Side-chain changes in a nanobody designed against a Vibrio AraC family regulator

The target was an AraC family transcriptional regulator from Vibrio sp. EA2, or possibly one domain of it. The site was a largely hydrophobic surface formed by helices and the stretch near the C terminus. The binder was a nanobody (VHH) of 117 residues. All structures and outcomes were computed from predictions of the binding interface, and none was measured.

Target sequence: SLTTVEMALPYPTDKRLIQICHLLQDQPASRQSIDEWGKRVGLTGRSVSRLFMNQTGMTFQKWRQRVRLLHALSLLLKPEPIAQVAYQCGYDSLSAFNQAFKLQFGCTASQLPLTLMQL

Starting binder sequence: QVQLQESGGGLVQAGGSLRLSCKASGITFSTYFMTWYRQAPGKERELVALIDDDSRTRTVDSVKGRFTISRDNVQNTVYLEMNNLKPEDTAVYYCNAINVRTGAEYWGQGTQVTVSS

Folding the sequences together gives this model.
């Protein structure tokens, strides 16, 4: 028998937090702080952090990391250099990107060479 | 209701071959990235092979040239063809589906692959 599992990106219910979530998904490489994101919707970073955890069960930082890594996965299957993929996902170094990628997906992005193209 | 059901595991001698299947229901299969993972006793789960919604693939170095991932969007099934199996390939193999746009992610229950010398 089979068992299904939960969403990788649990969404909050508060409209202001939903707006932040949409902006994060539209701009995965953004390096804006939680305070800056909160300001866009009239919240302090502390309020965003608390409400986000209460409504999603996940920290804002972990949620953003998952957004970035899902974006990385979509880019990785195209013939782009891994360092460019890391930059497009908001990481300042390939080492930090590979560590985060490995935690999420069980190997570093550098360990996944593009396989031979099928004709 | 979403379901991923793996099949095709078993016991095989080193040098042998197996083909794993994972049939999906309850999702729009063609829009999901499909991944095979494996977990050996006492080790962390590791990604083995990945196929996107456009059938592009990536395979981890340790199985490159021996394992091939493929998908059939009519039968809603992803496959892992494993050739020249080695004892270190012994693990529970898990099917994973993820929609990179929505973040929806599902896991199968796993199928055991045991490679004896």
């Amino acid at each position: 028998s089979l068992t299904t599992v939960e969403m990788a990106l649990p969404y909050p219910t508060d409209k202001r937090l939903i707006q932040i979530c949409h902006l994060l998904q539209d701009q995965p490489a953004s390096r804006q702080s939680i305070d800056e994101w909160g300001k866009r919707v009239g919240l302090t970073g502390r309020s965003v952090s608390r409400l986000f955890m209460n409504q999603t069960g996940m920290t804002f930082q972990k949620w953003r990391q998952r957004v970035r890594l899902l974006h990385a996965l979509s880019l990785l299957l195209k013939p782009e250099p891994i360092a460019q993929v890391a930059y497009q996902c908001g990481y300042d170094s390939l080492s930090a990107f590979n560590q985060a990628f490995k935690l999420q997906f069980g190997c570093t992005a550098s360990q996944l060479p593009l396989t031979l193209m099928q004709l | 209701q979403v379901q991923l059901q793996e099949s095709g595991g078993g016991l095989v001698q080193a040098g042998g071959s197996l083909r794993l299947s994972c049939k999906a229901s309850g999702i729009t299969f063609s829009t999901y990235f499909m991944t095979w993972y494996r977990q050996a006793p006492g080790k962390e789960r590791e990604l083995v092979a990945l196929i996107d919604d456009d059938s592009r693939t990536r395979t981890v170095d340790s199985v490159k040239g021996r394992f091939t991932i493929s998908r059939d969007n009519v039968q809603n099934t992803v496959y892992l063809e494993m050739n020249n199996l080695k004892p270190e390939d012994t693990a529970v193999y898990y099917c994973n589906a993820i929609n990179v746009r929505t973040g929806a992610e599902y896991w199968g229950q796993g199928t055991q692959v045991t490679v004896s010398s």

Numbering is sequential along each chain and follows no antibody scheme. Initially, the binder's CDR2 lay against target L77 and the segment from L112 to T115, its CDR3 reached target A8, Q25, L70 and L73, and its framework covered target F105. Each candidate changed the binder and was compared with the running best, at first the starting design.

Binding by the R56Q/T57V variant was predicted to trail that of the running best. In CDR2, R56 had rested on target L77, and T57 had hydrogen-bonded to target T115 through backbone and side chain. Valine lacks threonine's hydroxyl, which may have mattered, but the candidate could not be placed reliably and the changes were not separable.

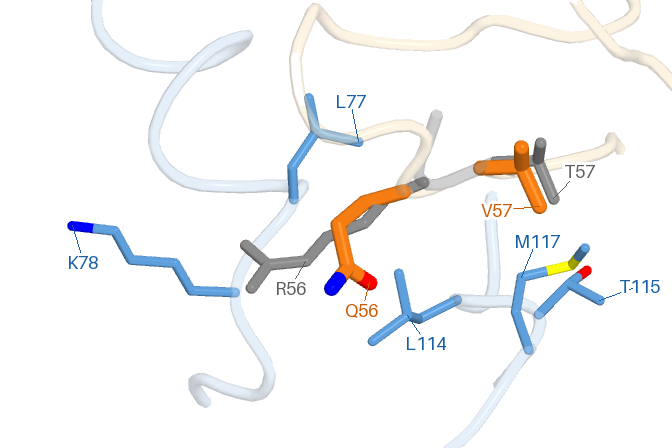
R56Q/T57V near target L77 and T115, with old side chains gray, new ones orange and target residues blue. Each close-up shows one of several predicted models, with close polar atoms joined by dashes; the text counts only contacts that most of the models share.

Carrying G103W, the binder was predicted to be about as strong as the running best. This CDR3 position traded a backbone hydrogen bond with target A8 for contact with target Q25, L70 and H71. Binder E105 gained a salt bridge to target R66, while binder V100 left target L73. Gains and losses apparently cancelled.

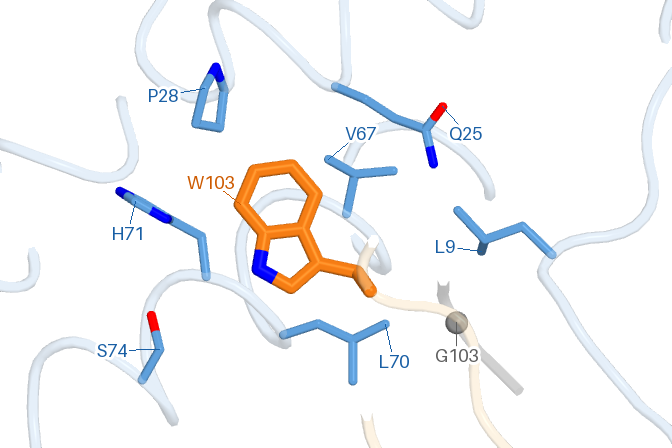
G103W with target Q25, L70 and H71.

Against the target, the Y106D form was modelled to perform on a par with the running best. Y106, in CDR3, had only grazed target T4 and V5, and aspartate made no lasting contact. Binder I98 and E105 picked up target M7, but the ring itself seemed dispensable.

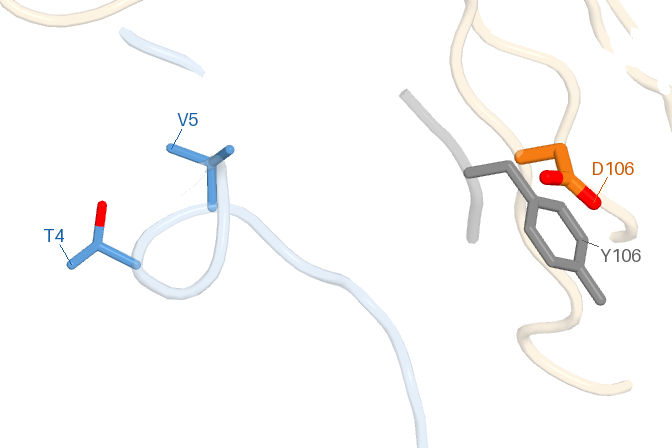
Y106D with target T4 and V5.

Predicted binding by the R56S/A104P variant fell far below that of the running best, and no dependable complex emerged. Serine offers little to replace R56 against target L77. A104 had scarcely reached target M7, but proline there could have distorted CDR3. Either change may have been responsible.

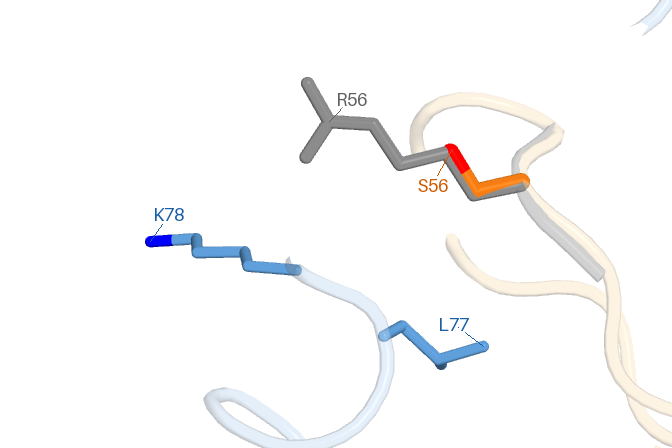
R56S, overlaid on the earlier pose, with target L77 and K78.

Carrying R58H/I98M, the binder was expected to be much weaker than the running best, and its position was uncertain. R58, in CDR2, had hydrogen-bonded to the backbone of target L76 and L112 while lying along L77, P113 and L114. Histidine is probably too short to do both, although the change at I98, which had met target L70, could also have contributed.

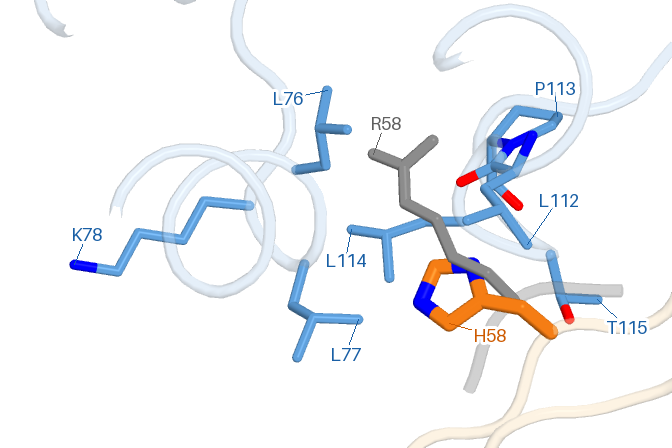
R58H with target L76, L77 and L112 to T115.

The T57I form performed worse than the running best in the prediction. Isoleucine only brushed the target, and the hydrogen bonds to target T115 disappeared, including those of the backbone. As with the earlier valine, a nonpolar side chain seemed ill suited to this pairing.

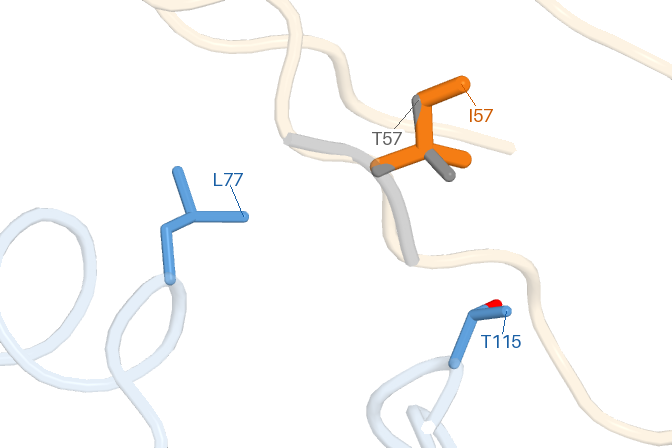
T57I with target L77 and T115.

Computed binding by the F33Y/G103R variant lagged far behind that of the running best, with no settled arrangement. F33, in CDR1, had sat against target L73, S74 and L77, where an added hydroxyl might be costly to bury. Arginine could instead have disturbed the pairing of G103 with target A8, though tryptophan had been tolerated there.

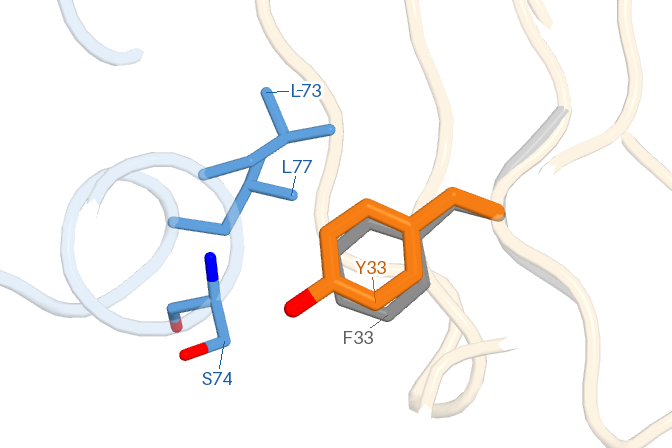
F33Y, overlaid on the earlier pose, with target L73, S74 and L77.

Carrying V100L/E105S, the binder was predicted to be stronger than the running best, and both CDR3 changes were kept. Leucine retained valine's contact with target L73 and extended to S74, while position 105 remained marginal near the target's N terminus. Binder F33 lost target S74, and binder I98 lost target L70. Leucine's longer reach may have helped, but neither change was tested alone.

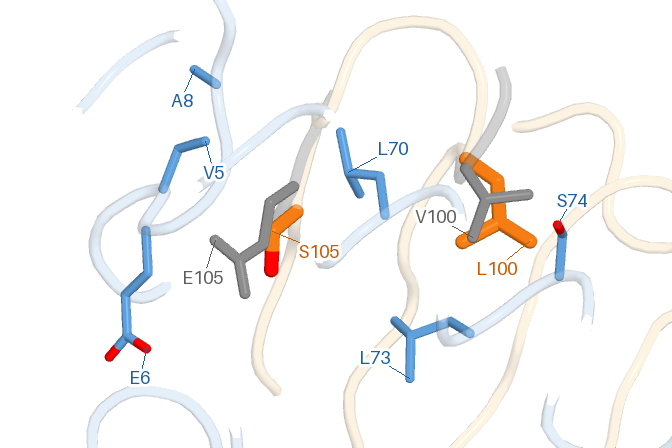
V100L/E105S with target V5, E6, L73 and S74.

Against the target, the L50M form was modelled to perform better than the running best, which it replaced. In CDR2, leucine had touched target L77, whereas methionine also reached target L112. Framework residues L47 and W107 gained target C107 and V5, respectively. A longer, flexible nonpolar chain plausibly fitted better among the target's leucines.

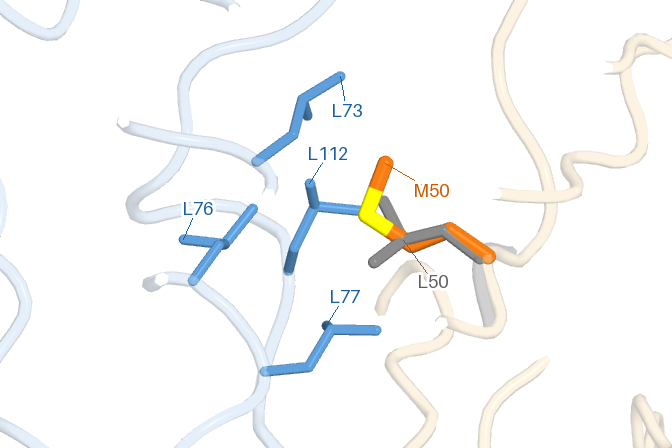
L50M with target L76, L77 and L112.

Predicted binding by the R56Y variant surpassed that of the running best, and the change was carried forward. Arginine had by then lain against target L77 and K78, while tyrosine spanned L77, P79, L114 and L116, a nonpolar patch suited to a ring. Binder S55 and T59 gained backbone hydrogen bonds with target M117 and P113, respectively, suggesting a more extensive pairing of the chains. The recent contacts with target C107 and between binder M50 and target L112 lapsed.

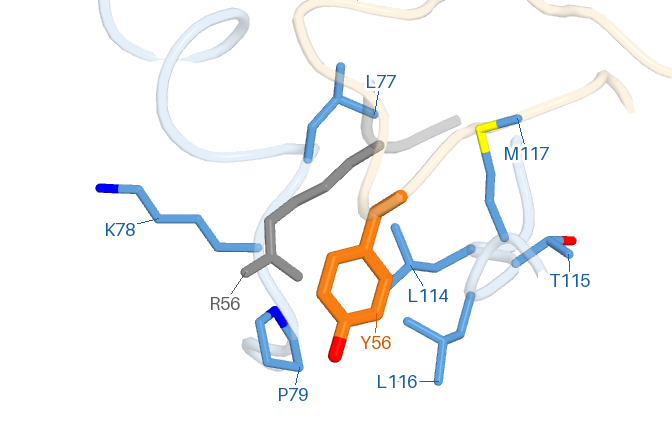
R56Y with target L77, P79, L114 and L116.

Carrying D54E, the binder was expected to be weaker than the running best. Both acids at this CDR2 position only skimmed target M117, so the local contacts did not explain the result. The backbone bond between binder T59 and target P113 was lost, perhaps through a shift of the loop.

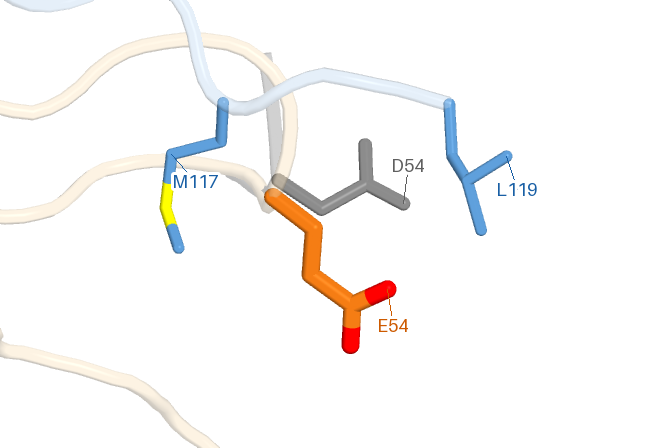
D54E with target M117 and L119.

The D54S/S55T form performed on a par with the running best in the prediction. S54 added a hydrogen bond to the backbone of target L77, and T55 preserved the backbone bond with target M117. Small polar residues thus seemed acceptable here, though the extra bond brought no evident benefit.

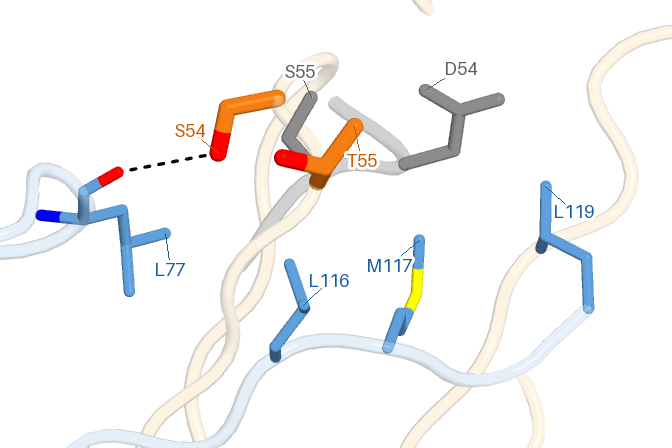
D54S/S55T with target L77 and M117.

Binding by the D52P/G103S variant was computed to fall well short of that of the running best, and no trustworthy placement was found. D52 had contacted target L77, and G103 had paired with target A8. Since position 103 had accepted tryptophan, proline distorting CDR2 was the likelier cause, although it was not isolated.

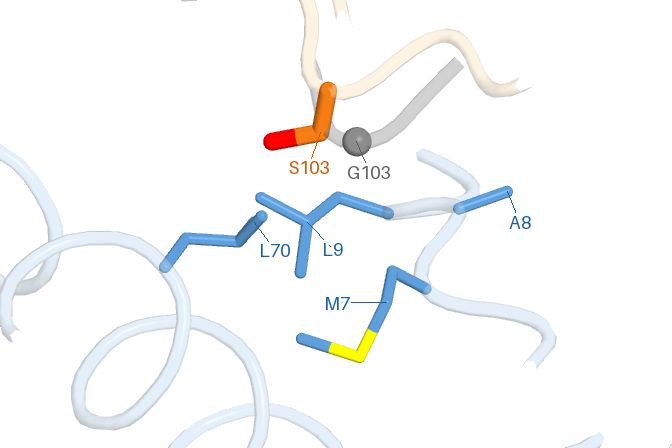
G103S, overlaid on the earlier pose, with target M7, A8 and L9.

Carrying Y56Q/T59I, the binder was predicted to be weaker than the running best. Glutamine retained only target L77 from tyrosine's patch, and I59 lost the backbone bond to target P113. Binder S55 and T57 let go of target M117, and binder L47 of target F105. This largely reversed the contacts gained with tyrosine, though either change could have contributed.

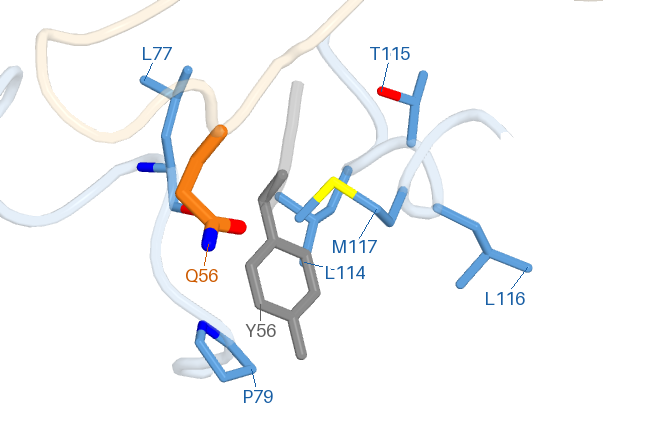
Y56Q with target L77, P79, L114 and L116.

Against the target, the D52Q form was modelled to perform about as well as the running best. Glutamine touched target L77 more lightly than aspartate had, suggesting that neither this contact nor the negative charge was essential.

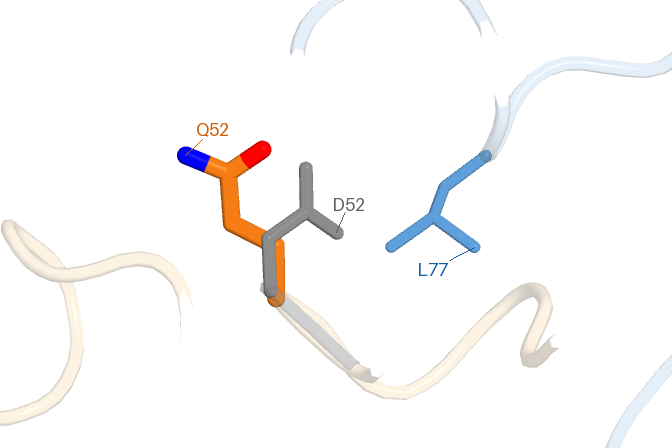
D52Q with target L77.

Predicted binding by the Y56F/I98F variant was far poorer than that of the running best, and the complex was ill defined. Phenylalanine kept the ring at position 56 but removed its hydroxyl. At position 98, where isoleucine now met target M7 and L70, a ring may have been too bulky. The two effects could not be distinguished.

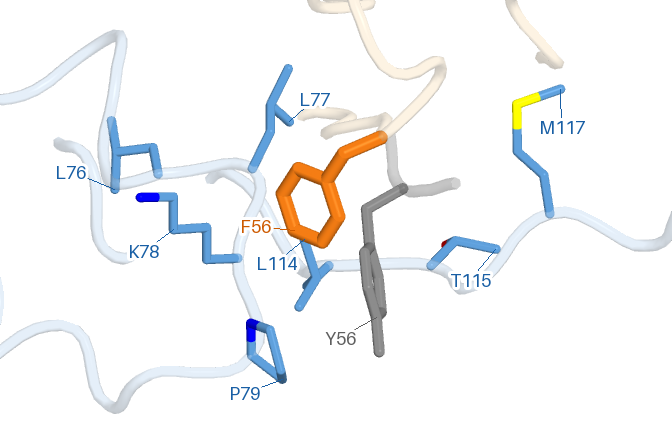
Y56F, overlaid on the earlier pose, with target L77, P79 and L114.

Carrying R101S, the binder was expected to be no different in strength from the running best. This CDR3 residue hydrogen-bonded to target Q25 through its backbone, and serine did likewise, which probably made the side chain unimportant.

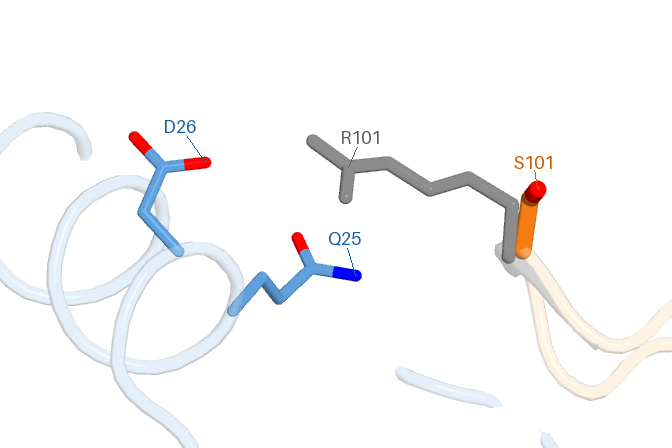
R101S with target Q25 and D26.

The M50K/T59Y form performed much worse than the running best in the prediction, and its orientation was unresolved. M50 had been resting against target L76 and L77, an unfavorable setting for a charge. Tyrosine might also have disrupted the backbone bond between binder T59 and target P113.

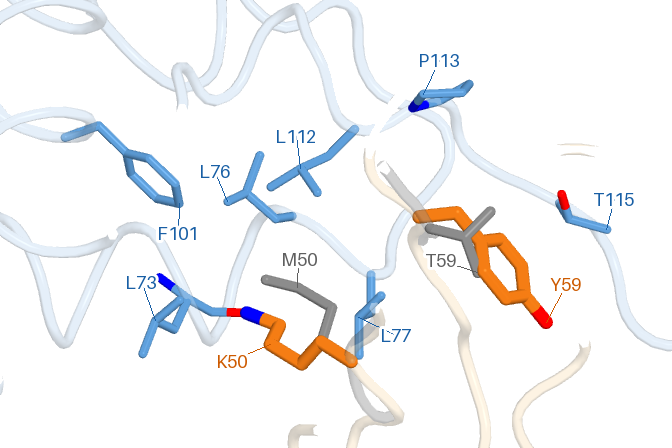
M50K/T59Y, overlaid on the earlier pose, with target L76, L77 and P113.

Binding by the S55G variant was predicted to trail that of the running best by a wide margin. The backbone bond with target M117 vanished, as did that between binder T59 and target P113, and binder Y56 slipped from target L114 toward K78. Because serine and threonine had both supported the pairing, glycine's flexibility probably loosened CDR2.

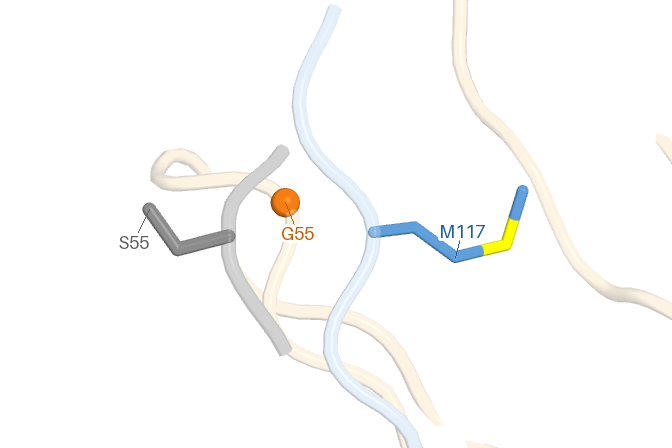
S55G with target M117.

The best design overall carried L50M/R56Y/V100L/E105S. It was predicted to bind far better than the starting design, and its interface was modelled with confidence.

Final binder sequence: QVQLQESGGGLVQAGGSLRLSCKASGITFSTYFMTWYRQAPGKERELVAMIDDDSYTRTVDSVKGRFTISRDNVQNTVYLEMNNLKPEDTAVYYCNAINLRTGASYWGQGTQVTVSS

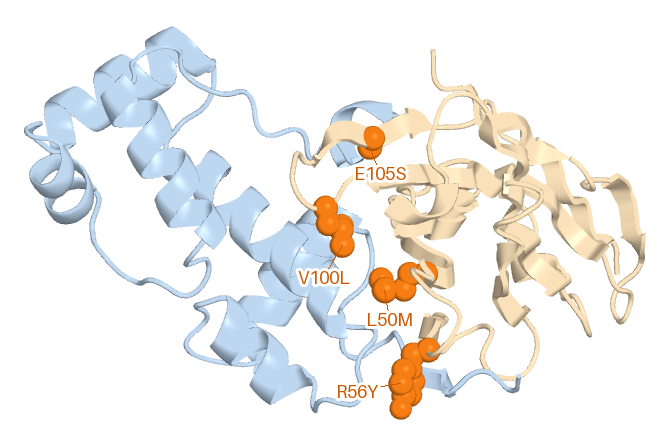
The final complex, with the target pale blue, the binder pale orange and side chains differing from the start as orange spheres.

Taken together, the predictions favored a binder that covered the target's leucine-rich surface and paired CDR2, backbone to backbone, with target P113, T115 and M117. The clearest preferences were flexible, nonpolar methionine at binder position 50, against target L76 and L77, and tyrosine at 56, across target L77, P79, L114 and L116. Serine or threonine at 55 and threonine at 57 supported the pairing. Leucine at 100, against target L73 and S74, was favored together with serine at 105. Binder F33, R58, T59 and I98 also carried the interface and appeared best retained, although each was changed only alongside another residue. Binder positions 101 and 106 tolerated substitution, as did 52 with glutamine and 103 with tryptophan.

The predictions argued against glycine at binder position 55, a nonpolar residue at 57 and glutamate at 54. On the weaker evidence of paired changes, they also disfavored lysine at 50, small or amide side chains at 56, and proline at 52 or 104.